# Mutating a nanobody against a bacterial deaminase-reductase domain protein

The target is a bacterial bifunctional deaminase-reductase C-terminal domain-containing protein.

Target sequence: MAKVVLSFSMSLDGYIAGPNVSVRDGMGVGGERLHEWMFASSGTKAGDGSYSSTEAQDAAEIDLAFSTVGATIVGRRTYDVGLQHWNDTPYPVPSFVLTHNPKPEQQMKSASFRFVTDGVESAVRQACEAAGDKDVVVMGASAAQQVLRAGLADVIRVQVVSVLLGGGTRLFDRLGDAQIELARTRVVTASPGVTHLEFNVINQA

Starting nanobody, numbered sequentially rather than by an antibody scheme: QLQLVESGGGLVQAGGSMRLSCAASRNIANSITGWHRQAPGKQRELVAKIVRGTPNYADSVKGRFTISRDNTKNTVYLQMNSLKVEDTAVYYCAAYNPFVPEVYWGQGTQVTVSS

Computed backbone of the complex, before any changes:
């Protein structure tokens, strides 16, 4: 069955973007630091797919994430900023844009954007249908917070980068009054610069 | 889709110099860009990168290699001086934008340093 996955690189103090985010600088001051581990680890596997170093183990986590995505949910602001950088969909799968303002379906080279105006529950349903047996990945802090508040997240996957940003866009914010219980399912501590954590979200009946 | 095309590789004598170029099909000003290399029988390794205009280098090439970027040409360069036989490898250009969930690679260019 499709799982709804929150997947983010974040600082140890919980930020997914640095301070002073702007249209020109969508990651904020120092926010690129949260993604440098991906650049350093990419391409370290041999042509036969083998991994023989700590950087290769980090690269394996990237490969796992890409192989399992069947659809995305994207916040409208993340779509607006990201489109100029992607010039396509962010993954080669259908993307569902959470928005109050309708827009016709937008076909890209690899896949399409569909604009959902009737709430996060509808976006999750449509994305899960499109993903089939693969996962739905949620992109953007606002979209992730909406999915969590609605009790619709199944998995939280975070790459905790060995840095403190001290400010910026906090991932786990505005979640409502109730505590959300998590069950740790996986820890990968390959290189010292990043720790890979995965949790199942325990939803209350 | 971002495409990267390397050029400038070839045969050079030890102690010599060579400049690699990487032309990007789109604006790369907001990307982490740089170079990896893969010697025969070895894993691909990071050589140099530019993050917000700040260069960073592997220890094995510090002081000998210089990375630069010309945003008006969407081109990244690697100036390689004082070349050693150990620098023989296929050199790959790479780019990562934090909004794009994957690293884009060039096809690679062979650099061979003869003694």
């Amino acid at each position: 069955m499709a799982k709804v996955v929150l997947s983010f690189s974040m600082s140890l103090d919980g930020y997914i973007a640095g301070p002073n985010v702007s249209v020109r600088d969508g990651m904020g001051v120092g926010g690129e630091r949260l993604h440098e581990w991906m650049f350093a680890s990419s391409g370290t596997k041999a042509g036969d797919g083998s991994y023989s170093s700590t950087e290769a183990q980090d690269a394996a986590e990237i490969d796992l994430a890409f192989s399992t995505v069947g659809a995305t949910i994207v916040g409208r602001r993340t779509y607006d900023v990201g489109l100029q950088h992607w010039n396509d969909t962010p993954y080669p799968v259908p993307s569902f844009v959470l928005t109050h303002n309708p827009k016709p379906e937008q076909q890209m080279k690899s896949a399409s954007f569909r604009f959902v105006t009737d709430g996060v529950e509808s976006a999750v349903r449509q994305a899960c249908e499109a993903a089939g047996d693969k996962d739905v990945v949620v992109m953007g802090a606002s979209a992730a917070q909406q999915v969590l508040r609605a009790g619709l997240a199944d998995v939280i996957r975070v790459q905790v980068v060995s840095v403190l940003l001290g400010g910026g866009t906090r991932l786990f914010d505005r979640l409502g009054d109730a505590q959300i219980e998590l069950a740790r399912t996986r820890v990968v501590t390959a290189s010292p610069g990043v720790t890979h954590l995965e949790f199942n979200v325990i939803n209350q009946a | 889709q971002l495409q990267l095309v390397e050029s400038g590789g070839g045969l050079v004598q030890a102690g010599g110099s060579m400049r690699l170029s990487c032309a990007a099909s789109r604006n790369i000003a907001n990307s982490i860009t740089g170079w990896h290399r893969q010697a025969p029988g070895k894993q691909r390794e990071l050589v140099a990168k530019i993050v917000r205009g700040t260069p960073n280098y592997a220890d094995s090439v510090k002081g000998r290699f210089t990375i630069s970027r010309d945003n008006t040409k969407n081109t990244v360069y690697l100036q390689m001086n004082s070349l050693k036989v150990e620098d023989t490898a296929v050199y790959y250009c790479a780019a990562y934008n934090p909004f794009v969930p994957e690293v884009y690679w060039g096809q690679g260019t062979q650099v061979t340093v003869s003694s």

Every structure and effect described here comes from a computed prediction of the complex, and none is measured.

## The CDR loops

When I32R/R52H/F99N is introduced into the starting nanobody, our first parent, the predicted complex is far weaker. In the parent, I32 of CDR1 rests against target E36 and F39, and R52 of CDR2 forms salt bridges with target D25 and E32. F99 of CDR3 nestles among target G26, M27, V81, G82, H85 and W86. The mutant cannot be placed reliably on the target, so there are no new contacts to read. Making hydrophobic side chains polar while removing the charge at 52 plausibly costs too much, but the blame cannot be divided. The parent stays.

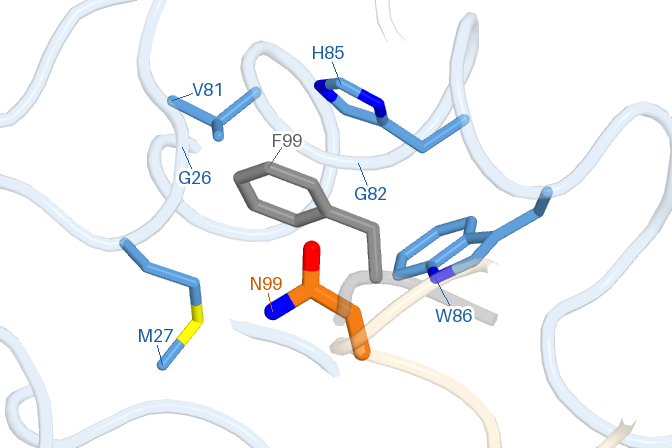
F99N beside target G26, M27, V81, G82, H85 and W86, with the old side chain gray, the new one orange and target residues blue. Throughout, dashed lines are the polar contacts of just the one model drawn; the discussion ignores those that don't recur across predictions.

What N30Y does to predicted binding, relative to the parent, is essentially nothing. This CDR1 asparagine lies against target H85, whereas the tyrosine lies against target R24 and D25. With small gains and a loss elsewhere, it looks like an even exchange of one patch for another, and N30 is retained.

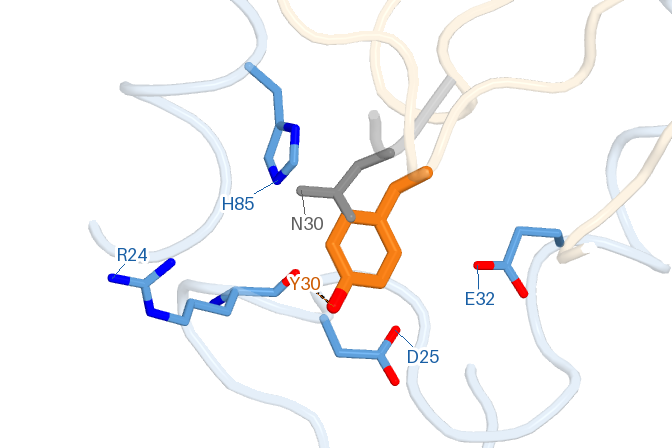
N30Y with target R24, D25, E32 and H85.

The G34F/V100M/P101Y mutant is predicted to be a far weaker binder than the parent. G34 in CDR1 only grazes target F39, while in CDR3, V100 meets target W86 and P101 meets target F66 and Y91. No trustworthy arrangement emerges for the mutant, and it is dropped. All three residues grow, so crowding is a reasonable guess, perhaps where a phenyl ring replaces glycine, although no mutation is tested alone.

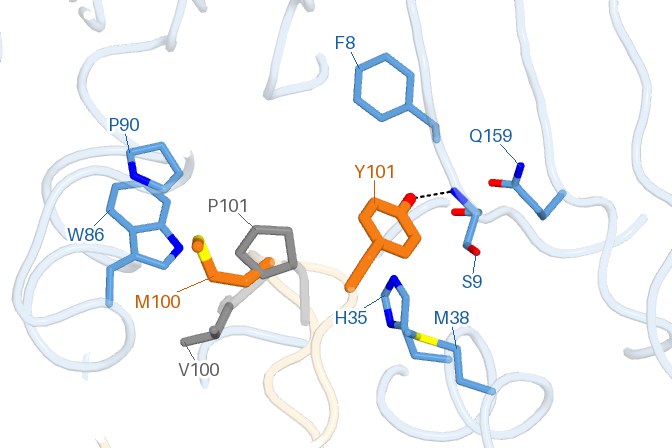
P101Y and V100M, with target residues including H35, M38, W86 and P90.

The V100S/E102R mutant is built from the same parent, and toward the target it is predicted to be the stronger binder. The valine's packing against target W86 dwindles to a serine's light touch on M38 and W86. Arginine at 102 lies against target F66, as the glutamate does, and binder N97 gains a hydrogen bond to the backbone of target H85. The charge reversal may suit a site with several acidic residues, or CDR3 may settle differently, but no new salt bridge appears and neither mutation can claim the gain. Both are carried forward in the new parent.

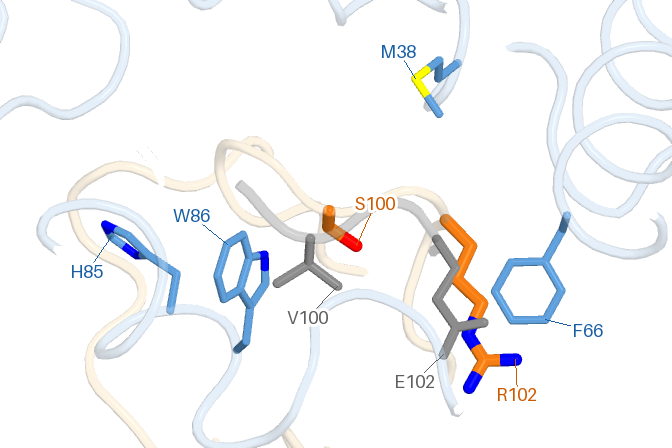
V100S and E102R with target M38, F66, H85 and W86.

R52G/F99S makes the nanobody bind worse in the prediction. Glycine gives up the salt bridges to target D25 and E32 and hardly reaches the latter. Serine at 99 keeps the backbone hydrogen bond to target W86 and still touches that residue, but loses the ring's contacts with target G26, V81 and G82. Either the missing charge or the missing nonpolar surface could explain the decline, and neither mutation is kept.

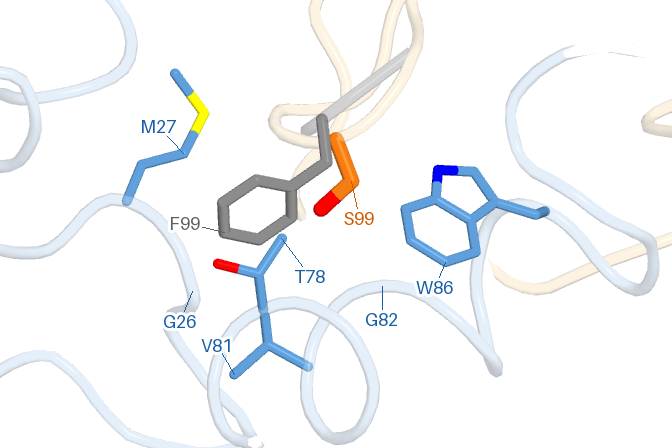
F99S with target G26, M27, T78, V81, G82 and W86.

When R52V/F99D/R102W is introduced, the modelled complex is far weaker, and the parent stands. The mutant's position is too uncertain to assign contacts, which leaves only chemistry to argue from. Valine cannot pair with target D25 and E32, and aspartate would bring a charge to where phenylalanine lies against target V81 and W86. Whether tryptophan could take over the arginine's contact with target F66 is obscured by the other changes.

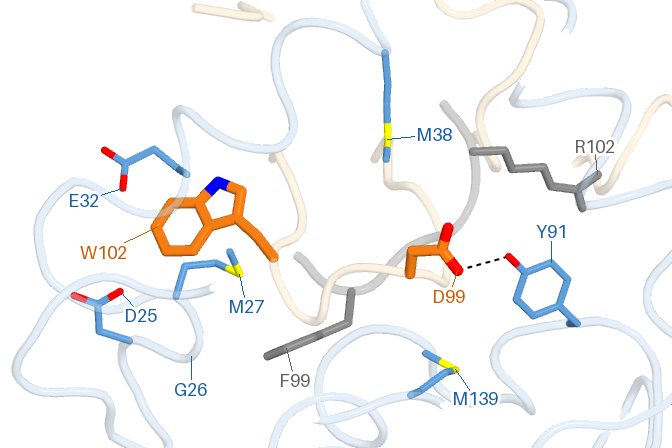
F99D and R102W, with target residues including D25, M27, E32, M38 and Y91.

## Around the target's E32 to F39 stretch

The effect of N30H/V103A on predicted binding is negligible. Histidine preserves the hydrogen bond that N30 makes to the backbone of target R24 in this parent, and adds packing against target R24 and H85. In CDR3, V103 sits against target F39 and S42, which alanine only brushes. A gain may offset a loss, or both changes may matter little. The parent is unchanged.

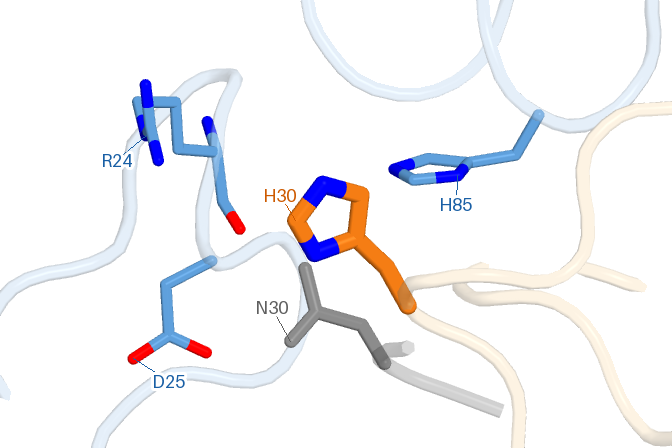
N30H with target R24, D25 and H85.

The I32A mutant is computed to be a far weaker binder than the parent. Isoleucine covers target E36 and F39, whereas alanine scarcely reaches F39. Binder V51 also loses contact with target E36, and new contacts from binder N30, P98 and V103 do not compensate. Because this is a single mutation, the cost belongs to position 32, probably because its branched hydrophobic side chain fills space against the target helix that a methyl group leaves open. I32 stays.

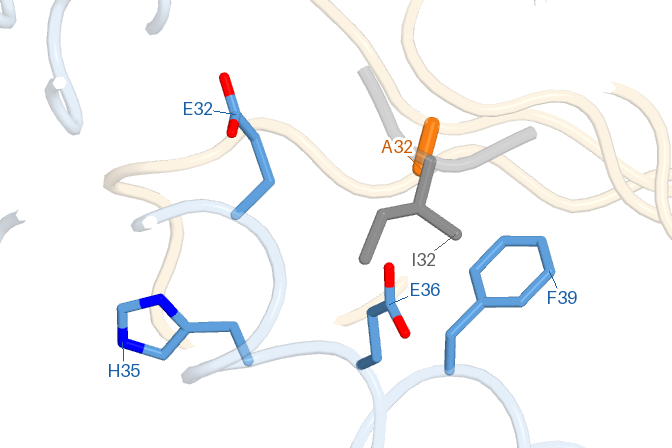
I32A with target E32, H35, E36 and F39.

Built from the same parent, T33M/R52S is predicted to be the weaker binder and is set aside. Position 33 in CDR1 makes only glancing contact with target F39 as either threonine or methionine. Serine at 52 hydrogen bonds to target E32 in place of the arginine's salt bridges with D25 and E32. The contacts point to the lost charge as the likelier cause, though methionine may contribute.

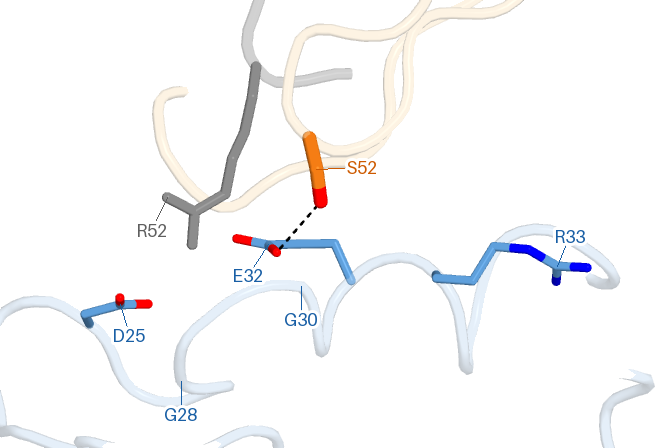
R52S with target D25, G28, G30, E32 and R33.

V51R/Y96Q makes the nanobody a poorer binder in the model. In CDR2, valine touches target E36, while arginine lies against target E32 without forming a salt bridge. In CDR3, Y96 hydrogen bonds to target H35 and packs against H35 and M38; glutamine gives these up for contact with target F39. Lost packing on the helix is a plausible cause, as is a poor fit for the long arginine. Neither change is adopted.

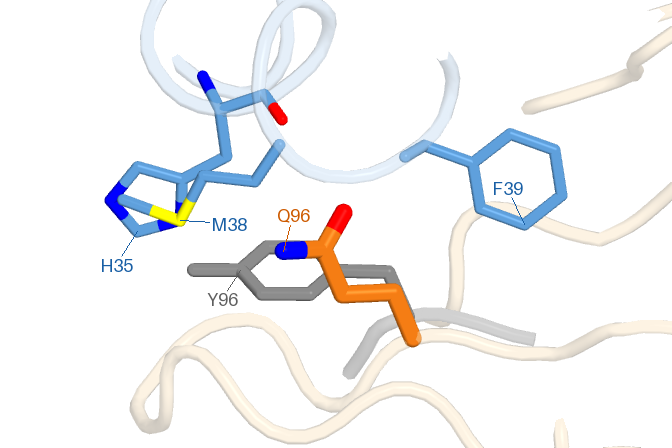
Y96Q with target H35, M38 and F39.

When V103F is introduced, the predicted complex is weaker, so valine is kept. The ring retains the valine's contacts with target F39 and S42 and adds M38, so the local contacts do not explain the decline. Binder N97 does lose its hydrogen bond to the backbone of target H85, which may mean that the extra bulk displaces CDR3.

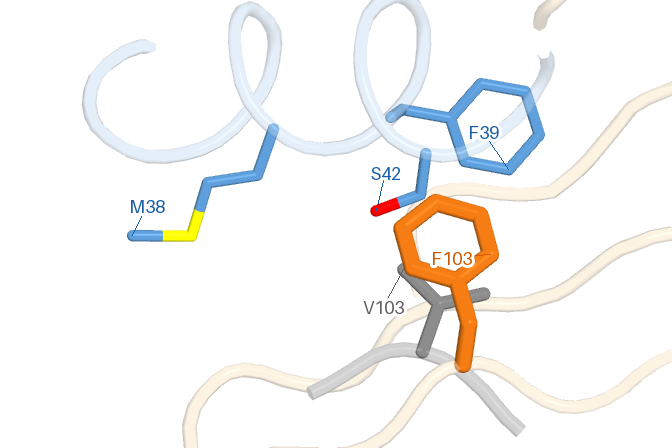
V103F with target M38, F39 and S42.

What R52Y does to predicted binding is reduce it. Tyrosine still reaches target D25 and E32, lying against both and hydrogen bonding to D25, but a neutral phenol cannot replace the salt bridges. Here position 52 changes alone, giving the cleanest evidence that this acidic patch prefers a positive charge. The parent keeps its arginine.

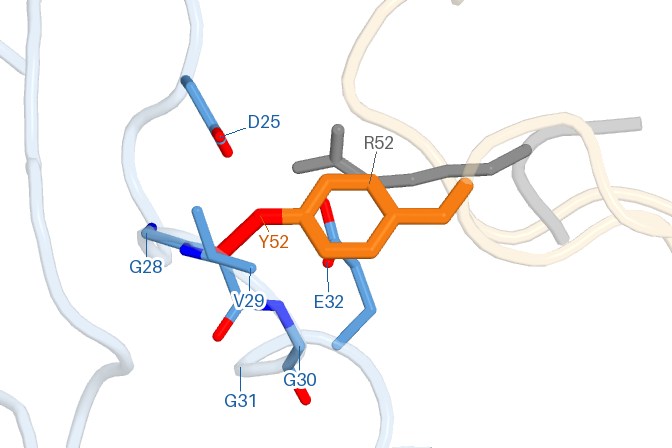
R52Y with target D25 and the stretch from G28 to E32.

The Y96L mutant is predicted to be a stronger binder than the parent, and replaces it. Leucine forfeits the hydrogen bond to target H35, but keeps the packing against H35 and M38 and extends it to F39. I infer that nonpolar fit along this helix matters more than the hydroxyl. That agrees with the earlier glutamine, which is similar in size but polar, and reaches F39 without holding H35 or M38.

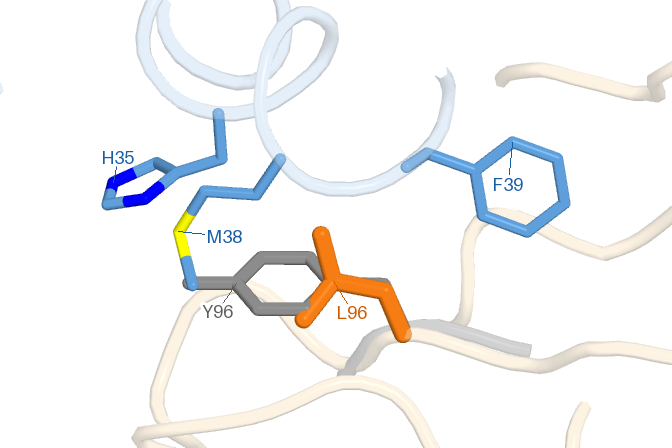
Y96L with target H35, M38 and F39.

## CDR2 and its neighbouring loops

The R52K/N97T/P101Y mutant is built from the L96 parent, and is expected to be the stronger binder. Lysine preserves the salt bridges to target D25 and E32 and the hydrogen bond to the backbone of target G28. Threonine at 97 loses the asparagine's hydrogen bond to target H85 and barely meets the target. Tyrosine at 101 contacts target F66, P90 and Y91, just as proline does.

A larger ring may make better use of that aromatic patch, but the contacts do not single out a cause. We do learn that Y101 can be accommodated, which shifts suspicion in G34F/V100M/P101Y toward the other mutations or their combination. This mutant becomes the parent.

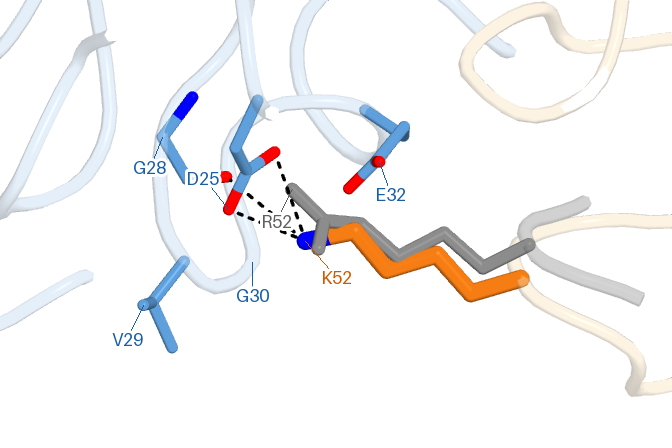
R52K with target D25, G28, V29, G30 and E32.

K49G leaves the nanobody's predicted binding about the same. This CDR2 lysine forms a salt bridge with target E36 and leans on F39, while glycine keeps only a marginal contact with F39. The contacts alone would suggest a penalty. Perhaps this ion pair barely repays the cost of shedding its water. K49 remains in the parent.

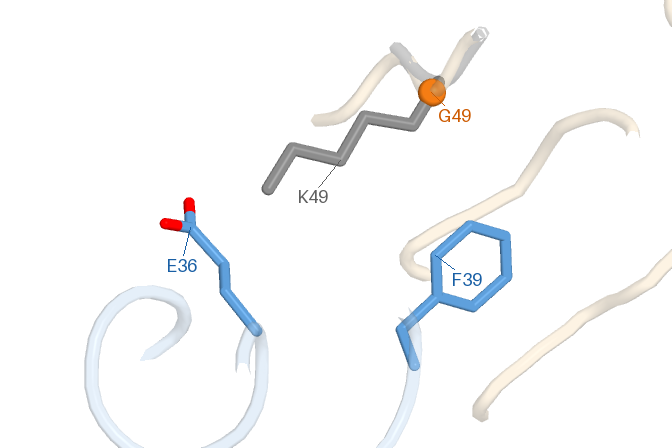
K49G with target E36 and F39.

When R26Y is introduced, the modelled complex is about as tight as before. R26 in CDR1 hydrogen bonds to the backbone of target H85. Tyrosine bonds to the backbones of target H85 and W86 and lies against H85 and N87. Meanwhile, binder Q1 loses its hydrogen bond to target D88 and binder F99 loses contact with target H85, so the changes may cancel. The mutation is not taken up.

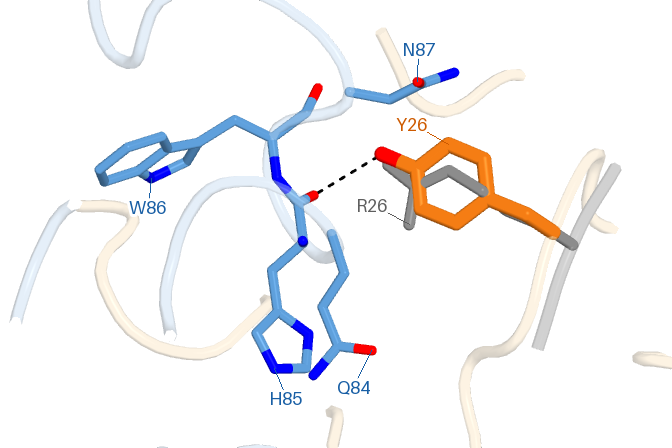
R26Y with target Q84, H85, W86 and N87.

## The whole interface

The best design carries R52K/Y96L/N97T/V100S/P101Y/E102R. It is predicted to bind far better than the starting nanobody, with a confidently modelled interface.

Final sequence: QLQLVESGGGLVQAGGSMRLSCAASRNIANSITGWHRQAPGKQRELVAKIVKGTPNYADSVKGRFTISRDNTKNTVYLQMNSLKVEDTAVYYCAALTPFSYRVYWGQGTQVTVSS

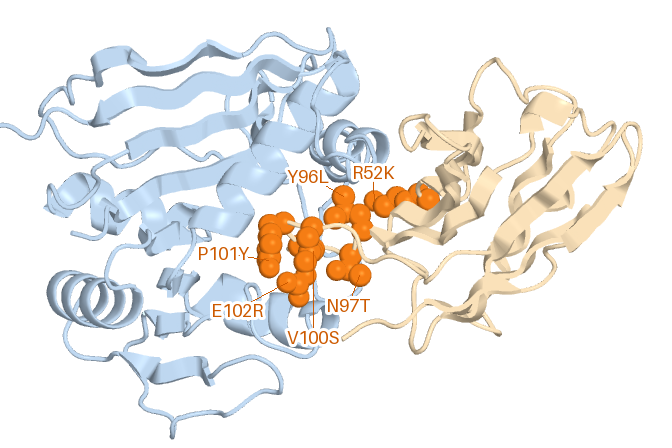
The final complex, with the target pale blue, the binder pale orange and side chains that differ from the start shown as orange spheres.

The predictions favor hydrophobic cover for the target helix around H35, M38 and F39. Binder I32 is the clearest case, and leucine at 96 does better than tyrosine. Valine at 103 is preferred to phenylalanine, so more bulk is no guarantee of a better fit. Binder H36, L46 and A94 also surround target F39, though their contributions are untested.

They also favor a long, positive side chain at binder position 52, either arginine or lysine, to pair with target D25 and E32. In CDR3, the best design keeps phenylalanine at 99 against target V81, G82 and W86. Every mutant with a polar residue there fares worse, although each also loses R52. Binder Y101, against target F66, P90 and Y91, is supported only as part of a combination, as are T97, S100 and R102.

The changes to avoid, on these predictions, are shrinking binder residue 32, removing the charge at 52, putting a large ring at 103 and probably making 99 polar. Binder positions 26, 30 and 49 tolerate the substitutions tried, with no predicted gain.